Variants of a helical minibinder against an HTH arsR-type domain-containing protein

A histidine on a short loop marked the binding site of the target, an HTH arsR-type domain-containing protein. Near it lay a patch of aliphatic side chains bordered by charged ones. Every structure and binding outcome here came from prediction, and nothing was measured.

Target sequence: MTTLQNKKEMNQIPEADVELLKIMAHPVRLQIVKELNHHRICNVTQLTDILKIPQSTVSQHLSKMRGKILRSERRGLEMYYHIENFKACQIVSVLGL

Starting binder, 89 residues: SEALRREIRRLDRHLKKIEDLVNALQKALKEAKKELKGAGGEEEKEDKIAIKTFKAMIKMFKKQFYKFHGFAKKAKAELAAVEAAASHH

The predicted pose of the binder on its target:
Amino acid sequence: MTTLQNKKEMNQIPEADVELLKIMAHPVRLQIVKELNHHRICNVTQLTDILKIPQSTVSQHLSKMRGKILRSERRGLEMYYHIENFKACQIVSVLGL
Amino acid sequence: SEALRREIRRLDRHLKKIEDLVNALQKALKEAKKELKGAGGEEEKEDKIAIKTFKAMIKMFKKQFYKFHGFAKKAKAELAAVEAAASHH
Repeated sequence: MTTLQNKKEMNQIPEADVELLKIMAHPVRLQIVKELNHHRICNVTQLTDILKIPQSTVSQHLSKMRGKILRSERRGLEMYYHIENFKACQIVSVLGL
Repeated sequence: SEALRREIRRLDRHLKKIEDLVNALQKALKEAKKELKGAGGEEEKEDKIAIKTFKAMIKMFKKQFYKFHGFAKKAKAELAAVEAAASHH
């Protein structure tokens, strides 16, 4: 009993944290989170200008993070993104980004 | 002395957060390596990028861990010295 309980407690890694890290594990996606942590909110054009990569690539990465790390909102003809999952902010901060 | 104890608690909490993140990253890395063995095409490309990124993040977190562990060790030594001096009055 006690030995099994201790083993279980030592192996408790929240699956949500593992899934979050899997979503974040790309250089572009880490950079997007860094920029949104700093600027609070950006649209695709602003991120494209900052990251210096094709807009379609930025949009693809935003889509992978939407609903899990980022929240989007429409303002006119543009979609704006901000961080919804504060754990992502913590990860970027600890990384020194 | 109370300020020093508060700093030690803050440092220990920070070290725990880093340790938990490293453990989660190591699990994610192991799973990604396992997925790569069966992967092809676009999935294989994504798995390779993820594995490389996980390894880099683990390295960065471990560097941060050792840095703050050093800070905590110094603070604990300072507290012990302060308390030893106080017990000699």

The binder met the target with two helices. From helix 1, I18, L21 and L25 touched target V94, I91 and L21, respectively, while K27 and E31 paired with target E15 and K22. From helix 2, I49 and T53 met the histidine, target H26, and F54, M57, M60 and F61 lay along the nonpolar patch. Each step was compared with the parent, the best design up to that point.

Step 1, E31W+T53M+M60W, made predicted affinity much lower. In the parent, E31 formed a salt bridge with target K22, T53 rested on target A25 and H26, and M60 touched target L95. With all three enlarged, the binder could not be placed reliably. Crowding or the lost charge pair may have been responsible, but the effects were not separable.

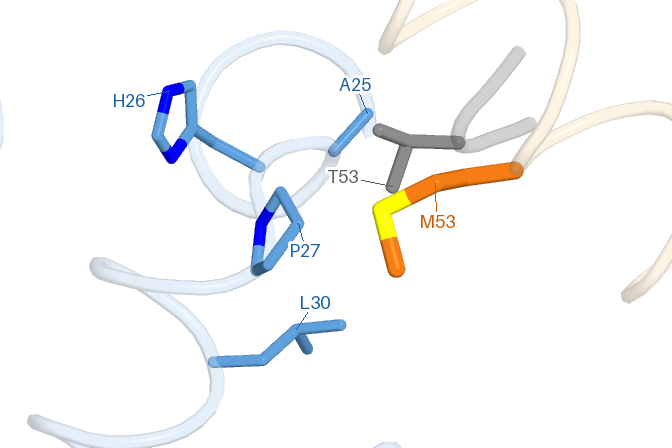
T53M beside target A25, H26, P27 and L30, with the old side chain gray, the new one orange and target residues blue. These views use one predicted model apiece and draw its polar contacts as dashes; the discussion ignores those that don't recur across predictions.

Step 2, K76M, left predicted affinity about the same. Neither lysine nor methionine at this helix 2 position held a steady contact with the target, which probably explained the indifference. The parent was kept.

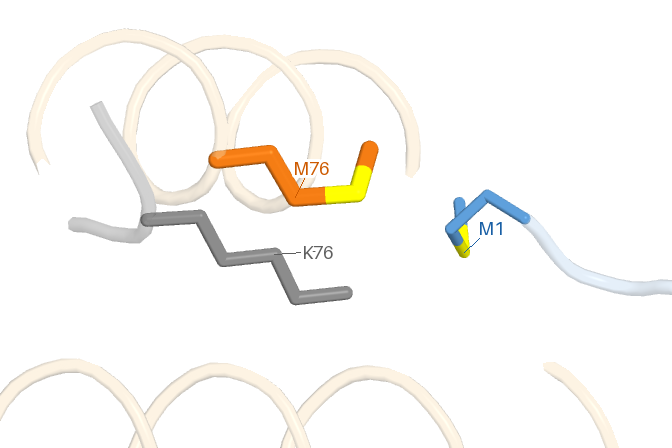
K76M shown with target M1.

In step 3, L21Y was predicted to be harmless, though no improvement. The binder's tyrosine kept the leucine's contact with target I91 and added a hydrogen bond to target Q90. There seemed to be room for a ring, but the new bond may only have replaced one with water.

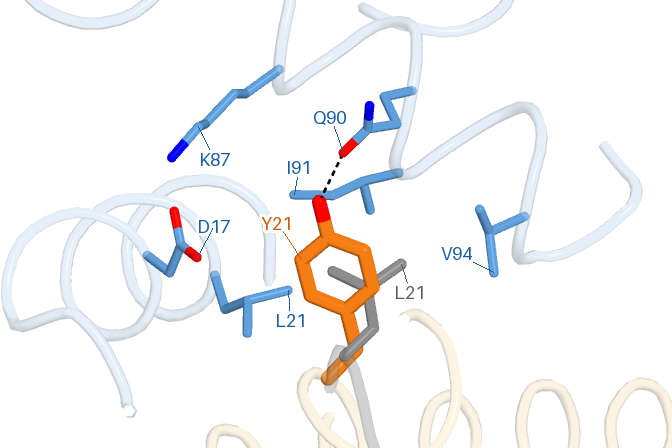
Binder L21Y among target L21, Q90, I91 and V94.

Step 4, L21I+L25Y+E46Y, gave a far poorer predicted binder. The two parent leucines had lain against target I91 and L21, and E46 on helix 2 had formed salt bridges with target R29 and K64. The variant removed that charge and introduced two bulky rings. Its pose was too uncertain to show which mutation mattered.

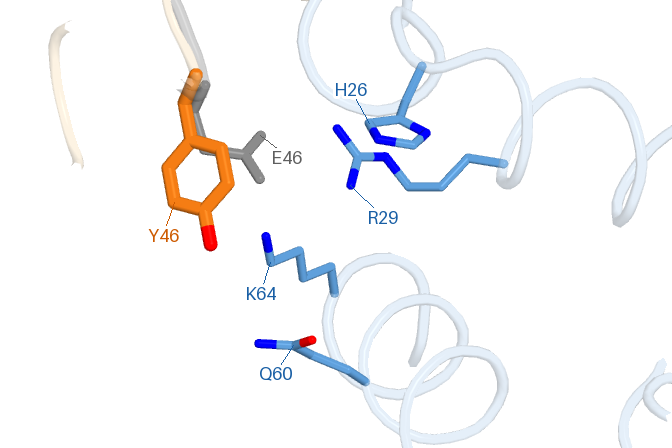
E46Y laid onto the parent's pose, near target H26, R29, Q60 and K64.

Step 5, T53L, was predicted to be very harmful. Threonine had fitted against target A25 and H26, and leucine alone was enough to leave the binder without a dependable pose. This suggested that helix 2 passed too close to the target loop for a longer side chain, although loss of the hydroxyl could also have contributed.

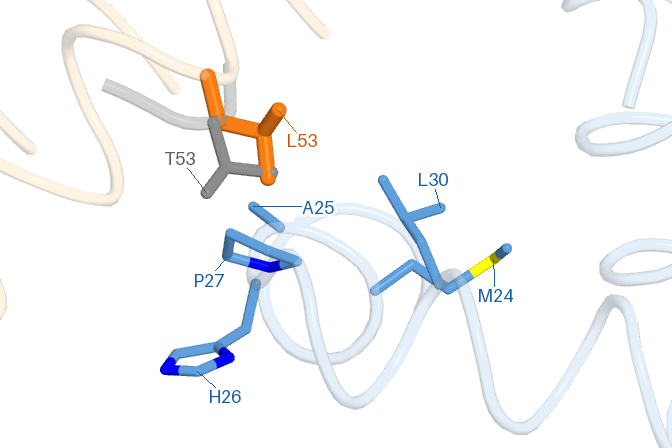
T53L facing target M24, A25, H26, P27 and L30.

In step 6, A24V+I49V+M60F was far inferior by the score. A24 on helix 1 had grazed target I13, D17, V18 and L21, while I49 covered target H26 and M60 met target L95. No reliable complex emerged. Valine may have crowded the space around position 24, but either helix 2 mutation could have shared the blame.

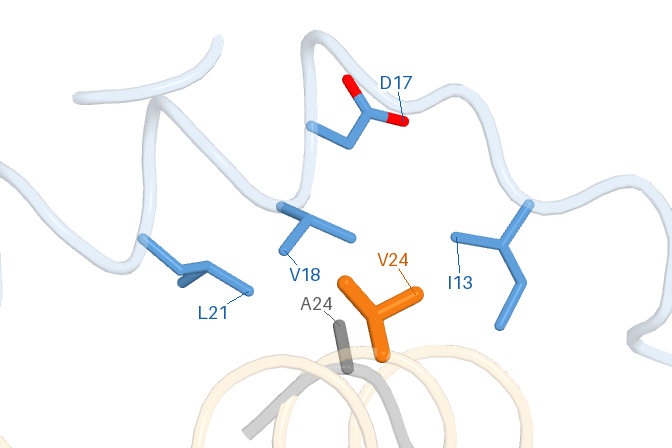
A24V among target I13, D17, V18 and L21.

With K27R+T53Y+F54W in step 7, predicted affinity was much lower. K27 had stretched across target I13 and V18 to pair with target E15, and F54 had rested on target L21, K22 and A25. The variant's placement was uncertain. A larger residue at position 53 was a plausible cause, given step 5, though the other mutations also added bulk.

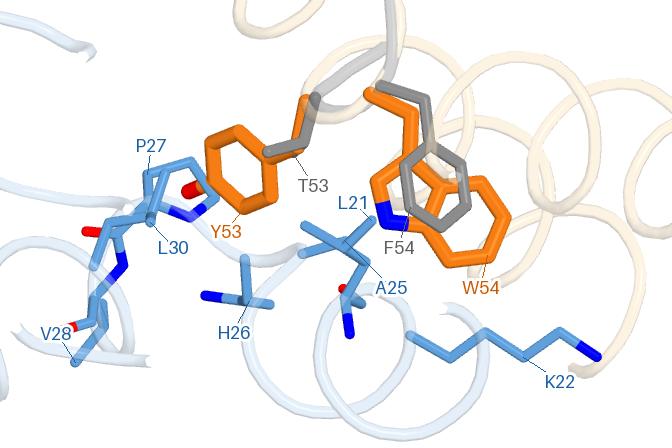
T53Y+F54W laid onto the parent's pose, by target L21, K22, A25 and H26.

Step 8, K17A+A24L+E35R, produced a much poorer predicted binder. These helix 1 positions had made only light contacts, including K17 with target Q90 and E35 with target K22, yet the variant had no trustworthy pose. Leucine may have overfilled the alanine's space, and arginine may have repelled the target lysine.

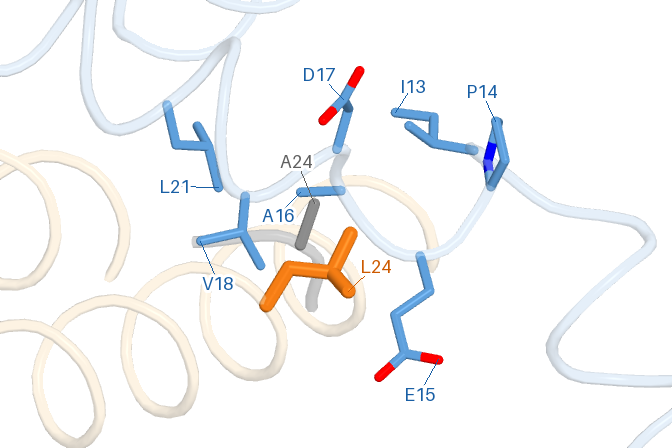
A24L surrounded by target I13, D17, V18 and L21.

In step 9, E35F was inferior by the score. Glutamate had brushed target K22, whereas phenylalanine found no lasting partner. Binder M60 gained a contact with target L97, but this apparently did not make up for losing a negative charge near the lysine.

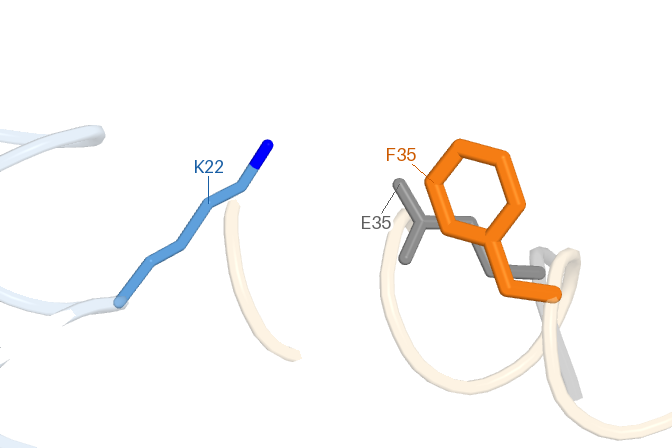
E35F shown with target K22.

Step 10, K17N+T53W+M57L, was predicted to be strongly harmful. The parent's M57 had reached target L30 and L95, while K17 lay at the rim. The variant could not be positioned with confidence. Tryptophan fitted the pattern of poor results with larger residues at position 53, although branching at position 57 might also have hurt.

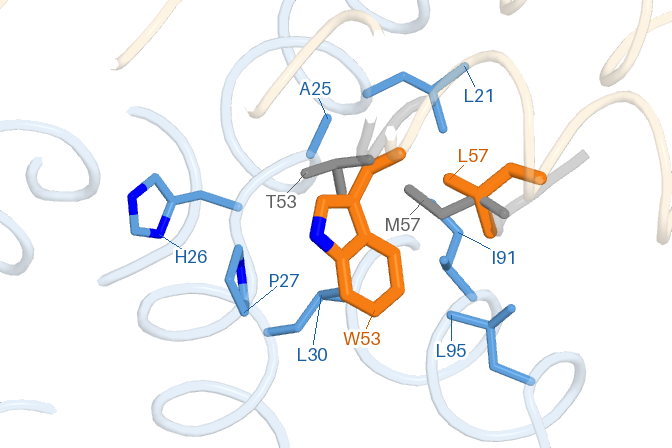
T53W+M57L near target A25, H26, L30 and L95.

Step 11, A32T, made predicted affinity much higher. Alanine at this helix 1 position had no steady target contact, and threonine only just reached target K22. So slight a contact did not explain so large a gain. The variant became the parent.

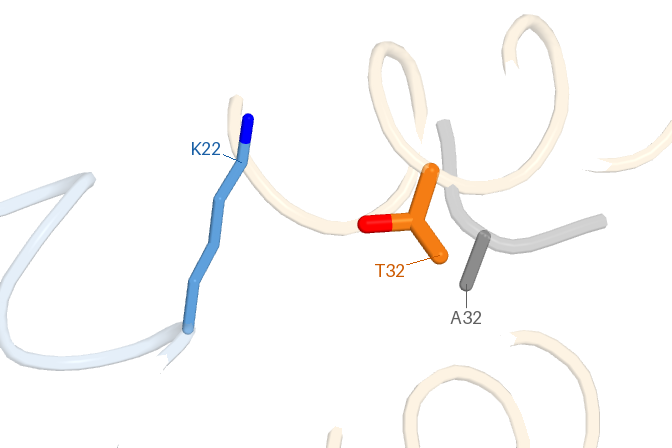
A32T shown with target K22.

In step 12, E19N+F61A+K76M gave a better predicted binder. Binder E19 had sat close to target E9, and the neutral asparagine, lightly touching target Q5, may have relieved that repulsion. F61 had covered target V94 and L95, whereas alanine scarcely reached the latter. Position 76 again made no steady contact.

The pose shifted, bringing binder L21 onto target L21 and L95, and binder Q64 onto target L95. Binder N23 left target I13, and binder A28 and E31 stopped packing against target K22. Removing the ring may have let the helices resettle, but no single mutation could be credited. All three joined A32T in the new parent.

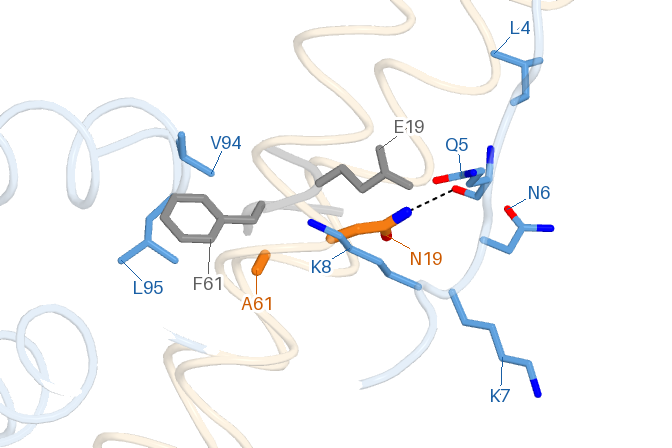
E19N+F61A with target Q5, K8, V94 and L95.

Step 13, A50Y+F54Y+M57F, was far inferior by the score. All three new rings on helix 2 pressed on target A25, and position 54 lost target L21. Some packing was gained elsewhere, but binder E35 and E46 lost salt bridges to target K22 and R29, respectively, and I49 left target H26. Too much bulk over the small target alanine may have displaced the helix.

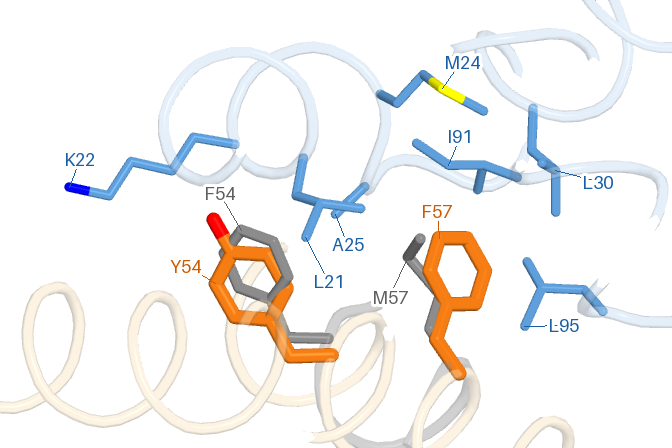
F54Y+M57F against target L21, K22, A25, L30 and L95.

With K17V in step 14, predicted affinity was essentially unchanged. Lysine had skimmed target V94, and valine skimmed both that residue and target Q90. New contacts from binder L15 to target M1 and from M60 to target L95 brought no evident benefit, and the parent stayed.

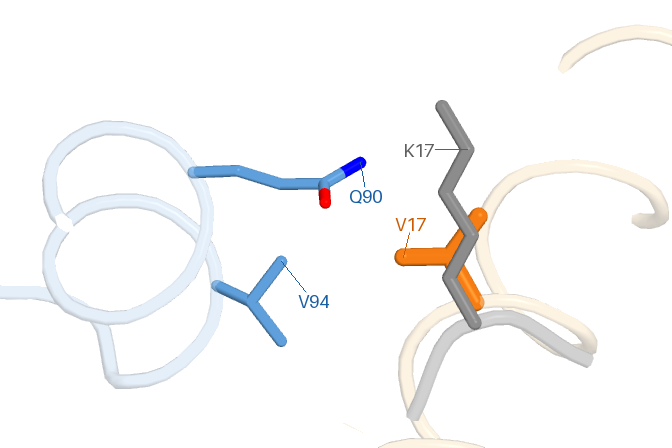
K17V beside target Q90 and V94.

Step 15, I18V, was level with the parent by the score. Both branched side chains rested on target V94, so the extra carbon of isoleucine seemed dispensable. The mutation was not carried forward.

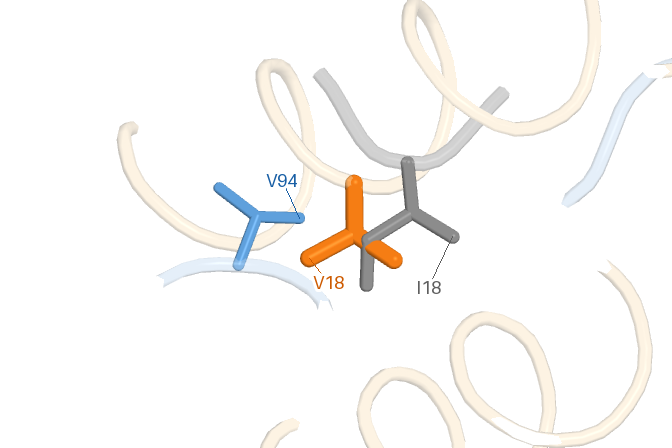
I18V next to target V94.

In step 16, L25M+E31S+E46L gave a comparable predicted binder and was not adopted. Methionine kept target L21 and also reached target L95. Serine replaced the salt bridge to target K22 with a hydrogen bond and removed a negative charge near target E15 and E19. Leucine gave up the salt bridges to target R29 and K64, and binder M60 left target L97. Gains and losses may have cancelled, or those charge pairs may have contributed little.

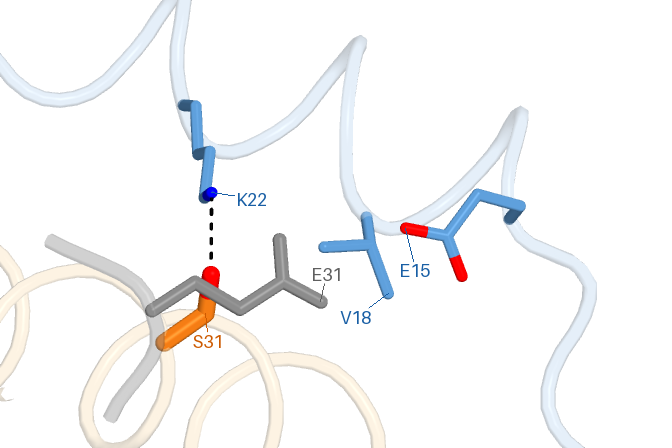
E31S near target E15, V18 and K22.

Step 17, M60S, was predicted to be harmless but offered no gain. Methionine had lain on target L97, while serine only grazed target L95. Binder L15 and E31 picked up packing with target M1 and K22, respectively. A long nonpolar side chain thus seemed optional at position 60 in this parent.

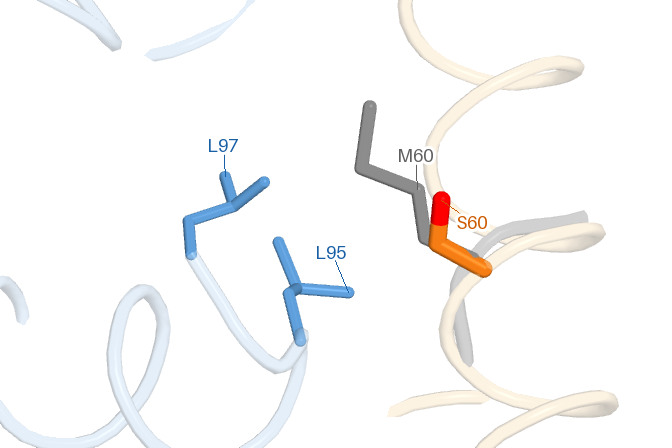
M60S beside target L95 and L97.

The best design overall was that of step 12, carrying E19N+A32T+F61A+K76M. It was a far better predicted binder than the start, and its interface was modelled with confidence.

Final sequence: SEALRREIRRLDRHLKKINDLVNALQKALKETKKELKGAGGEEEKEDKIAIKTFKAMIKMAKKQFYKFHGFAKKAMAELAAVEAAASHH

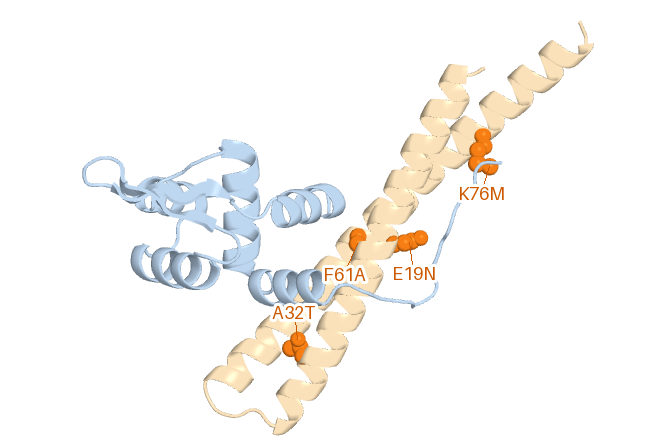
The final complex, with the target pale blue, the binder pale orange and the side chains of E19N+A32T+F61A+K76M as orange spheres.

For this target, the predictions favored a nonpolar core of moderate bulk. Binder I18, L21 and L25 covered target L21, I91, V94 and L95, with F54 on target L21, K22 and A25, M57 on target L30 and L95, and I49 and T53 at target H26. Valine was tolerated at binder position 18 and tyrosine at 21. Around this core, binder D20 paired with target K8, K27 with target E15, E31 and E35 with target K22, and E46 with target R29 and K64, although the charges at 31 and 46 were replaceable in one combination.

The predictions also favored threonine at binder positions 32 and 53, glutamate over phenylalanine at 35 and, as part of one combined change, a neutral residue at 19 with a small one at 61. The clearest thing to avoid was a larger side chain at 53. Enlarging A24 or crowding aromatic rings over target A25 also looked unfavorable, though that evidence came only from combined mutations.